# Fitting a nanobody to a halobacterial ester cyclase

The target, a predicted ester cyclase from Halobacteria, offers a site where leucines lie among arginines and acidic side chains. Covering hydrophobic surface is generally favorable, but taking water away from a charge is costly unless a partner replaces it. A binder has to manage both at once.

Target sequence: MIIPENERLVRDFVADVLNDKRYDAITEYCHEDVVMHRPGDVDEVGLDAYIEHYRHLHRAFPDFHATIEDALADGDRVGLRLALTGTHEGELLGRAPTGTSVSFSAQIIYRLSDGRIAEEWHESDRLGLLRQLSAL

Starting nanobody (VHH) sequence: QVQLQESGGGLVQAGGSLRLSCVASGRGFHLDLVVWFRQAPGKERKFVAAIEVGNSVLAESVKGRFTISRDNAKNTVHLQMNSLKPEDTAVYYCHSDPFGSGRNYWGKGTQVTVSS

Predicted complex (target, then binder):
């Protein structure tokens, strides 16, 4: 089976960055002006913001793991449905570490340009995550 | 640039009510996920309530007494606190951190004091 090149690139990005925590690889996968979109918040632009996003995530969950449940590619877009797991060992969403093992979902759309990630739109189940962290 | 500000705290007798507000300001910033925390002297900060666009969660200790709501037109979240008890005495903080951004927005807090 042939996987579209943009989908393969995004799958490799997930493996190298989200799961293997290779922050130096972000400069290889992403445009210098990469944009992260968040509903209701100011867009973040640039490699430093993108790197800090993952550093923050991995400090909160040192054993973070993302599993790709679905992947779809069409033109310059790749969509992922992710299952995320981790143990809460650093500050996240205003909470000090709780030691709780969590599982939550995310969906991300990437736009690629010239073989690099140019933009992402992500949604995740942050309220469900807070509910898990706040049980007792 | 972005600021959160709490208001509505004060001194109230047990059984009374207070309504806290968290207002966000800053160009292009709109409240998304807002979390209320409270911190009593010498204690760790504790979760009280959270709200996003369509859903909310309350801590077990405040269910039935507190409600949380949002007014998107004013970029404001409210915490309605009814049937207040002395153990609700704390500084109340609102917080927002867009997931995965690493940015933490905190207000300076508003004091709530419940006398017996």
């Amino acid at each position: 089976m042939i996987i579209p090149e943009n989908e393969r690139l995004v799958r490799d990005f997930v493996a190298d960055v989200l799961n293997d925590k290779r922050y130096d690889a972000i400069t290889e996968y992403c445009h210098e002006d990469v944009v992260m979109h968040r509903p209701g918040d100011v867009d973040e632009v640039g490699l430093d913001a993108y790197i800090e996003h993952y550093r923050h995530l991995h400090r909160a969950f040192p054993d973070f793991h993302a599993t790709i449940e679905d992947a779809l590619a069409d033109g310059d877009r790749v969509g992922l449905r992710l299952a995320l797991t981790g143990t809460h060992e650093g500050e996240l969403l205003g909470r000090a570490p709780t030691g709780t093992s969590v599982s939550f979902s995310a969906q991300i759309i990437y736009r690629l340009s010239d073989g690099r990630i140019a933009e992402e739109w992500h949604e995740s189940d942050r309220l469900g995550l807070l509910r898990q962290l706040s049980a007792l | 640039q972005v600021q959160l500000q709490e208001s509505g705290g004060g001194l109230v007798q047990a059984g009374g009510s207070l309504r806290l507000s968290c207002v966000a300001s800053g160009r292009g910033f709109h409240l998304d996920l807002v979390v209320w925390f409270r911190q009593a002297p010498g204690k760790e900060r504790k979760f009280v309530a959270a709200i996003e666009v369509g859903n909310s969660v309350l801590a077990e200790s405040v269910k039935g007494r507190f409600t949380i709501s949002r007014d998107n037109a004013k970029n404001t979240v409210h915490l309605q606190m009814n049937s207040l008890k002395p153990e609700d005495t704390a500084v109340y903080y609102c917080h927002s951190d867009p997931f995965g951004s690493g940015r933490n927005y905190w207000g300076k807090g508003t004091q709530v004091t419940v006398s017996s």

All structures and binding effects here are computed, not measured, and reflect how a structure prediction model judges the interface. Numbering is sequential along each chain, with no antibody scheme. Each variant is built on and compared with the best design so far, called the reference.

## D97→I

Q: What happens when the binder's D97, in CDR3, becomes isoleucine?

A: Predicted affinity falls, so D97 stays. The aspartate only grazes target H56 and L93, and the variant cannot be placed reliably on the target. The loop may need a polar residue here, but the contacts do not explain the loss.

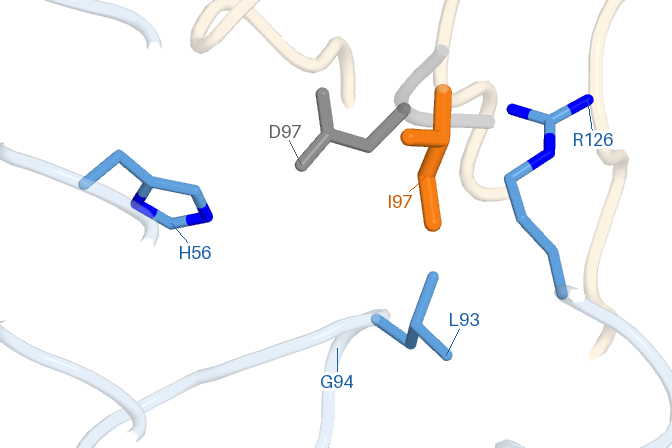
D97→I near target H56, L93, G94 and R126, with the old side chain gray, the new one orange and target residues blue. Here and below, any dashes link polar atoms that lie close in one sampled model; only those that persist from model to model count as bonds in the text.

## G28→K and E52→N

Q: How does the binder fare with G28→K in CDR1 and E52→N in CDR2?

A: It is predicted to bind more weakly, and neither edit is kept. In the reference, G28 skims target D41 and V42, while E52 rests against target L127. The variant yields no trustworthy complex, so lost glycine flexibility cannot be separated from the changes in charge.

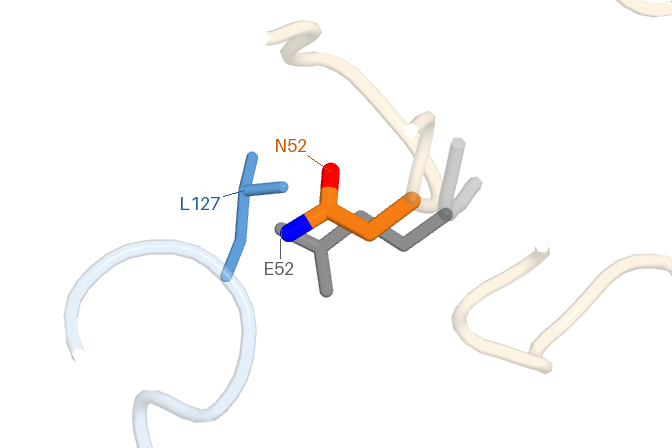
E52→N beside target L127.

## E52→D and P98→L

Q: What comes of shortening the CDR2 acid with E52→D while making P98→L in CDR3?

A: Predicted affinity is about unchanged, and the reference stands. D52 still lies against target L127. L98 gives up proline's contacts with target R38 and D41 and merely brushes P39. Binder D97 takes over from H95 against target L93 and hydrogen-bonds to its backbone, which may compensate.

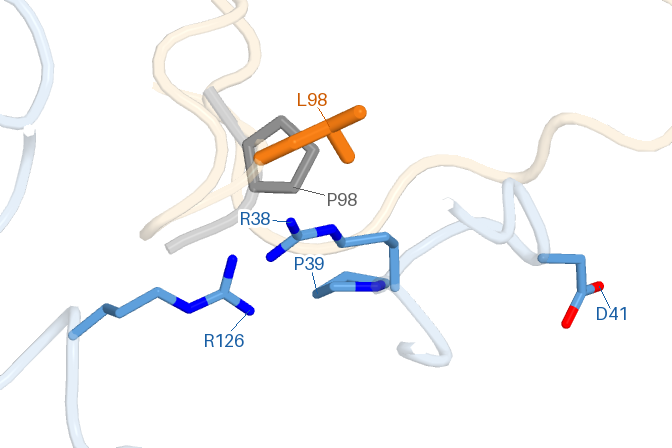
P98→L with target R38, P39, D41 and R126.

## F99→W and G100→Y

Q: What do two larger CDR3 side chains, F99→W and G100→Y, do?

A: Predicted affinity rises, making this variant the reference. Previously, F99 lies against target F104, R126 and L129, and G100 offers only a backbone hydrogen bond to target H53. Now W99 makes that bond, contacts target R38 and P39, and hydrogen-bonds to the P39 backbone. Y100 nestles among target H53, L92, L93, R126 and L129 and hydrogen-bonds to S124. Two rings with polar groups probably fill this mixed surface better, though neither edit can be credited alone.

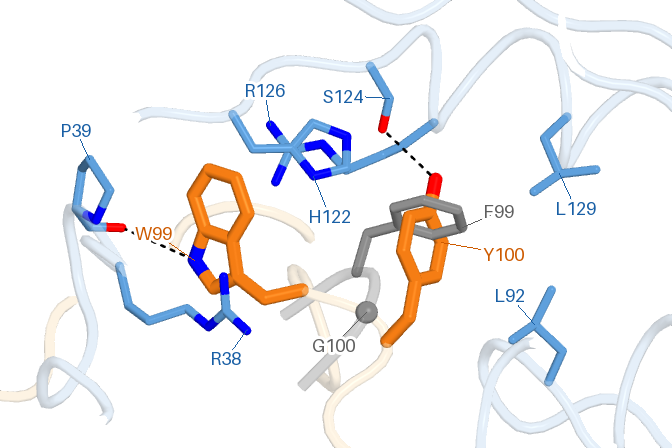
F99→W and G100→Y among target R38, P39, L92, H122, S124, R126 and L129.

## S56→Y and R103→T

Q: How does S56→Y in CDR2 combine with R103→T in CDR3?

A: The pair is predicted to be tolerated, without gain, and is not adopted. Either residue at 56 hardly reaches target L127. T103 loses arginine's salt bridges to target D41 and E44, while binder W99 gains contact with E44. Those bridges may contribute little overall, as is common for ion pairs near water.

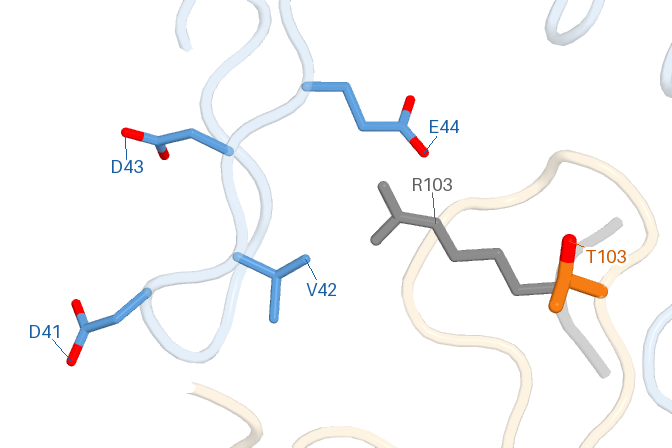
R103→T with target D41, V42, D43 and E44.

## N104→L

Q: What if leucine replaces the amide of N104 in CDR3?

A: The edit is predicted to impair binding and is dropped. Asparagine hydrogen-bonds to target E91, which leucine's side chain cannot do. Binder F29, H30 and R103 also lose contacts with target G40 or D41. A polar side chain seems better suited here.

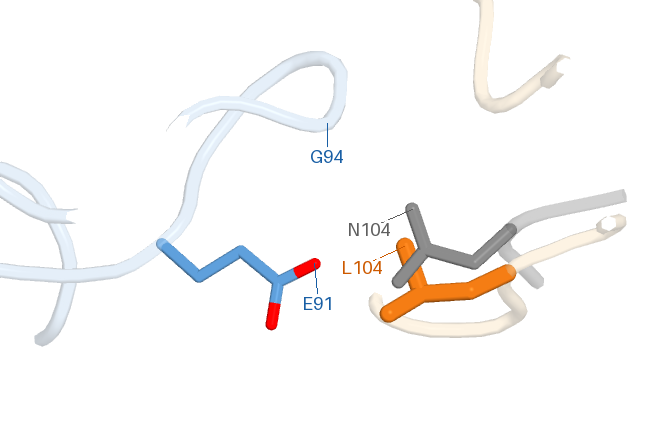
N104→L near target E91 and G94.

## P98→D

Q: What is the effect of an acid in CDR3, through P98→D?

A: This variant is predicted to bind more tightly and becomes the reference. Proline's backbone hydrogen bond to target R126 gives way to a salt bridge with target R38, despite the like charge of E44 nearby. The binder shifts: D97 engages target L93 and W99 reaches target L57, while F29 and H30 release target D41 and G40. Since leucine at 98 brings no gain alongside E52→D, the charge probably matters more than removing proline.

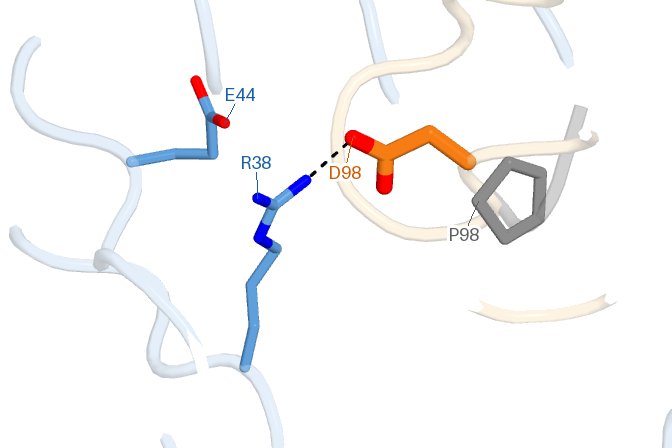
P98→D with target R38 and E44, the old binder superimposed on the new pose.

## L33→G and V57→P

Q: What follows from L33→G in CDR1 together with V57→P in CDR2?

A: Predicted affinity falls sharply, and both edits are discarded. In the reference, L33 leans on target R126, and V57 lightly meets target L127, R131 and L136. No dependable binding geometry emerges for the variant. Glycine removes a side chain and proline constrains the backbone, so either could unsettle the loops.

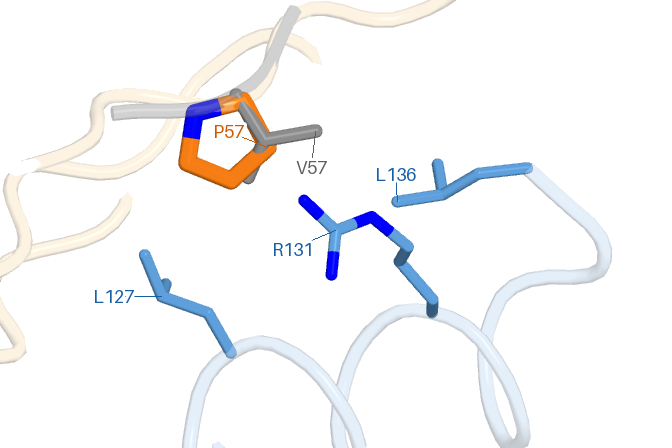
V57→P near target L127, R131 and L136, the variant superimposed on the earlier design's pose.

## L31→D and N55→R

Q: How do two new charges, L31→D in CDR1 and N55→R in CDR2, affect binding?

A: They are predicted to be advantageous, and both enter the reference. L31 has no lasting contact, whereas D31 forms a salt bridge with target R38, touches P39 and makes a backbone hydrogen bond to R126, although it approaches the target's acidic D41. Binder H30 gains a hydrogen bond to D41, and binder D32 loses its bridge to R126. Position 55 stays peripheral, so D31 looks the likelier contributor, but it is not tested alone.

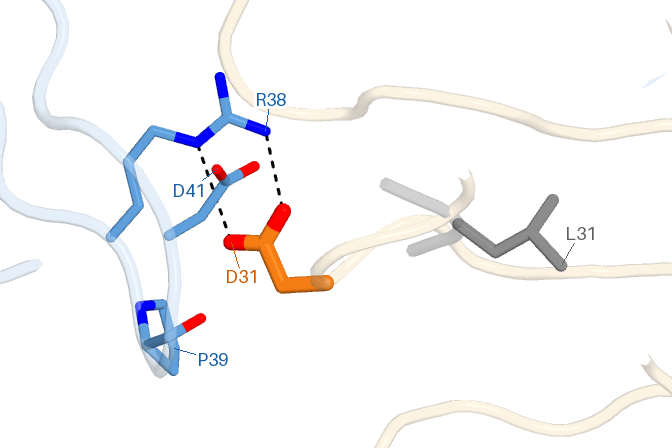
L31→D with target R38, P39 and D41, the old binder superimposed on the new pose.

## E52→T

Q: What happens when neutral threonine replaces E52 in CDR2?

A: The variant is predicted to bind more weakly, so E52 remains. Both side chains contact target L127, but threonine cannot keep the salt bridge that glutamate now makes with target R126. Binder D31 also loses its bridge to target R38. A preference for negative charge at 52 would fit the earlier aspartate and asparagine variants too, though each carries a second edit.

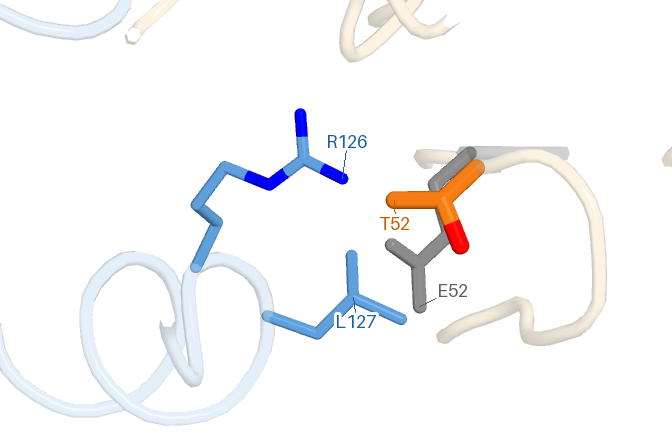
E52→T beside target R126 and L127.

## D31→S and L33→P

Q: How does the design respond to D31→S and L33→P, both in CDR1?

A: The pair is predicted to be severely damaging, and the reference holds. S31 loses the salt bridge to target R38 and only skims P39 and R126. P33 meets target R126 instead of L127, and binder D32 replaces E52 as the partner of R126. Lost charge and a constrained backbone are both plausible causes.

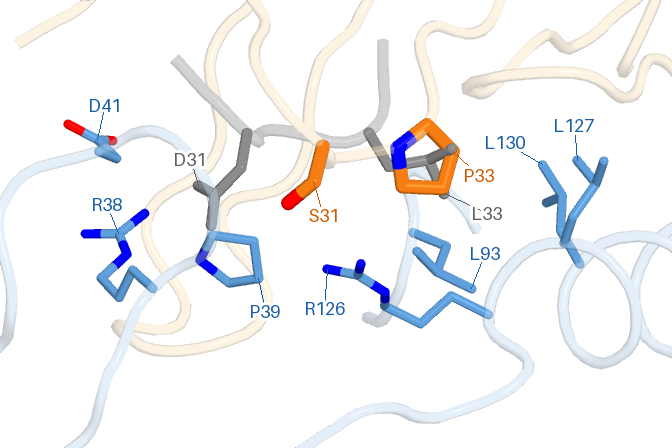
D31→S and L33→P with target R38, P39, D41, L93, R126, L127 and L130.

## V57→L, S101→T and N104→Q

Q: What does one more carbon apiece do, with V57→L in CDR2 and S101→T and N104→Q in CDR3?

A: Together they are predicted to improve binding, and all are carried forward. The old residues have faint or no contact. Now binder L57 rests on target R131, T101 meets target E44, and Q104 hydrogen-bonds to the backbone of target G94. Binder H95 and D97 add bonds to the same target loop, while R103 loses its bridge to E44. Extra reach may explain the gain, though each edit's share is unknown.

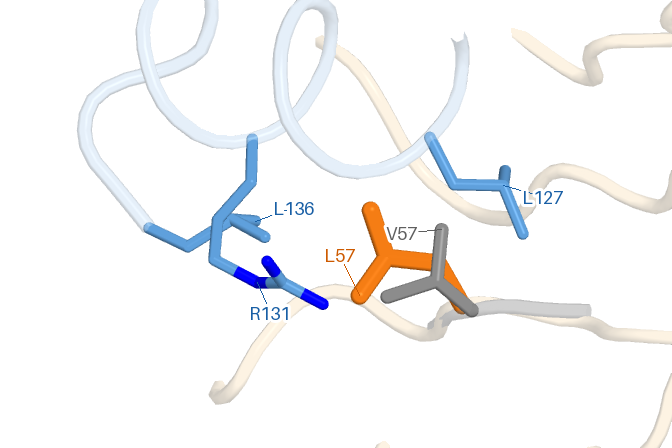
V57→L near target L127, R131 and L136.

## L57→R

Q: What if the binder's new L57, in CDR2, becomes arginine?

A: Predicted affinity falls, and leucine is retained. Leucine lies against target R131, whereas arginine settles on target L127 with its positive charge close to R131. Repulsion is the likely cause.

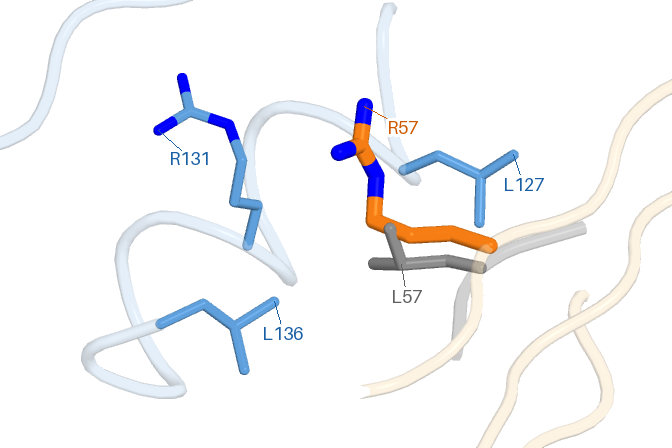
L57→R near target L127, R131 and L136.

## A50→S, R55→W and L58→I

Q: What results from making A50→S, R55→W and L58→I together in CDR2?

A: The variant is predicted to bind far more weakly and is set aside. Positions 50 and 58 have little or no contact before or after. Where R55 only grazes the target, W55 presses on target R126, L127 and L130, while binder R27 and H30 lose contacts with target D41. The bulky ring may disturb the wider fit, but the contacts do not clearly explain so large a loss.

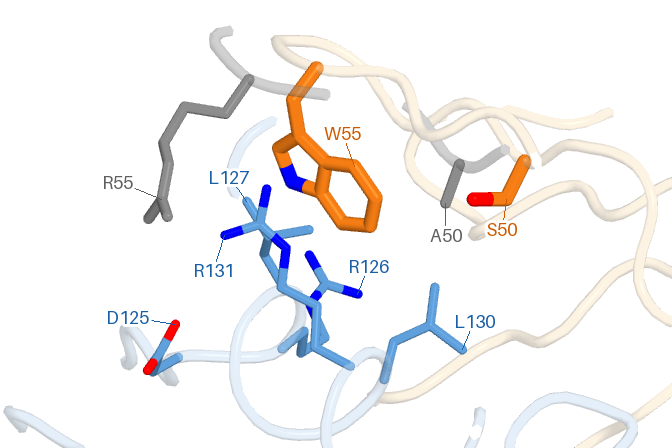
R55→W and A50→S with target D125, R126, L127, L130 and R131.

## S56→T

Q: What does an added methyl group do in CDR2, through S56→T?

A: Predicted affinity stays about level, and S56 remains. Serine and threonine both scarcely reach target L127. Binder D32 gains a salt bridge to target R38, without evident benefit.

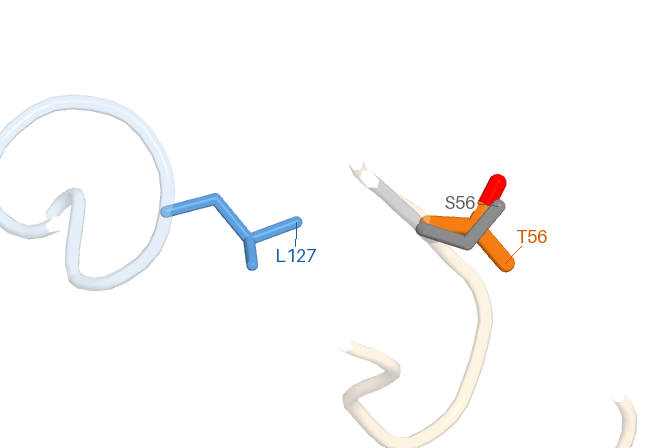
S56→T beside target L127.

## V53→G and L58→Y

Q: How do V53→G and L58→Y, both in CDR2, play out?

A: They are predicted to be tolerated but bring no advance, so the reference is unchanged. Position 53 makes no stable contact either way, and Y58 just reaches target L136. Binder D31 switches its salt bridge from target R38 to R126, suggesting that either arginine can serve.

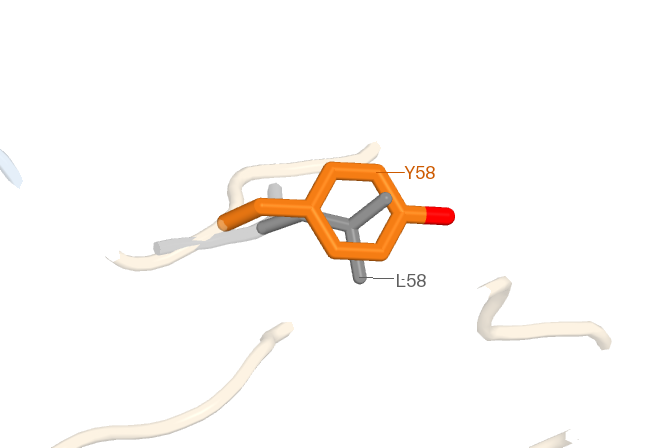
L58→Y, with no target residue close enough to be drawn.

## H30→R, L33→M and D97→N

Q: What is the effect of H30→R and L33→M in CDR1 with D97→N in CDR3?

A: The variant is predicted to bind about as tightly as the reference and is not adopted. R30 trades histidine's hold on target D41 for contact with V42. M33 keeps leucine's contacts and adds target L93 and L130. N97 still touches L93 but loses the hydrogen bond to its backbone, and binder W99 loses its bond to target S124. Gains and losses may cancel.

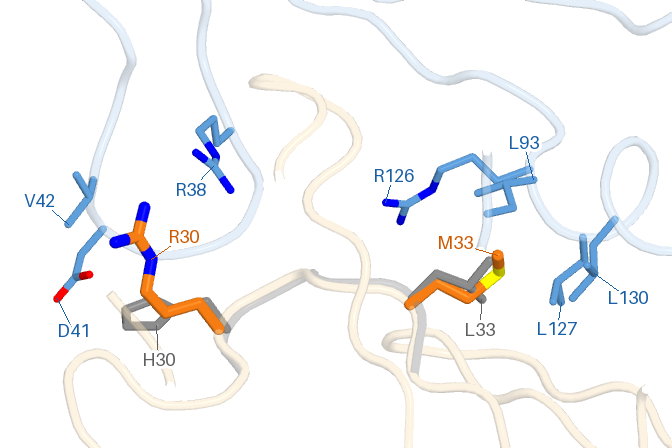
L33→M and H30→R with target R38, D41, V42, L93, R126, L127 and L130.

## The resulting design

The best design overall carries L31→D, N55→R, V57→L, P98→D, F99→W, G100→Y, S101→T and N104→Q. It is predicted to bind far more tightly than the starting nanobody, and its interface is modelled with confidence.

Final sequence: QVQLQESGGGLVQAGGSLRLSCVASGRGFHDDLVVWFRQAPGKERKFVAAIEVGRSLLAESVKGRFTISRDNAKNTVHLQMNSLKPEDTAVYYCHSDDWYTGRQYWGKGTQVTVSS

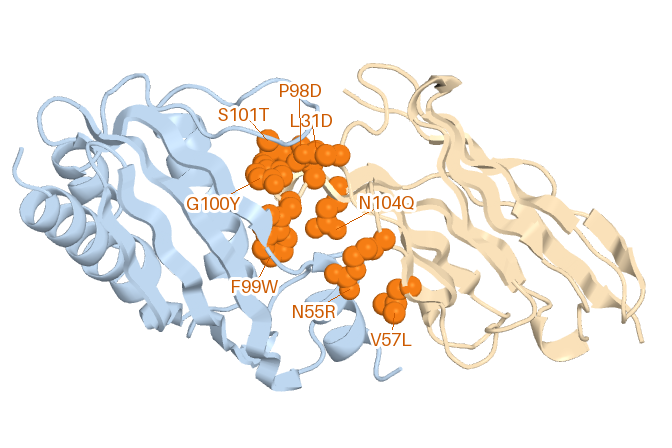
The whole final complex, with the target pale blue, the binder pale orange and side chains that differ from the start as orange spheres.

## What this target wants from a binder

The predictions favor large aromatics capable of hydrogen bonding at binder positions 99 and 100. In the final model, these rings have largely exchanged the partners they have when first introduced. W99 sits among target L57, L92, L93, F104, R126 and L129 and bonds to S124, while Y100 covers target M36, R38, P39 and H122.

Around this core, they favor acids at binder positions 31, 52 and 98, facing target R38 and R126. Polar side chains at 97 and 104 suit the backbone of target L93 and G94, in a loop also contacted by binder H95 and framework residues F37 and W106. Leucine suits positions 33 and 57, and methionine appears acceptable at 33. Positions 53, 56 and 103 seem more permissive.

The predictions argue against isoleucine at 97, leucine at 104, removing the acid at 52, and a positive charge at 57 beside target R131. The largest predicted losses come from combined edits that include glycine or proline at 33, proline at 57, or tryptophan at 55, so these deserve caution even though none is tested alone.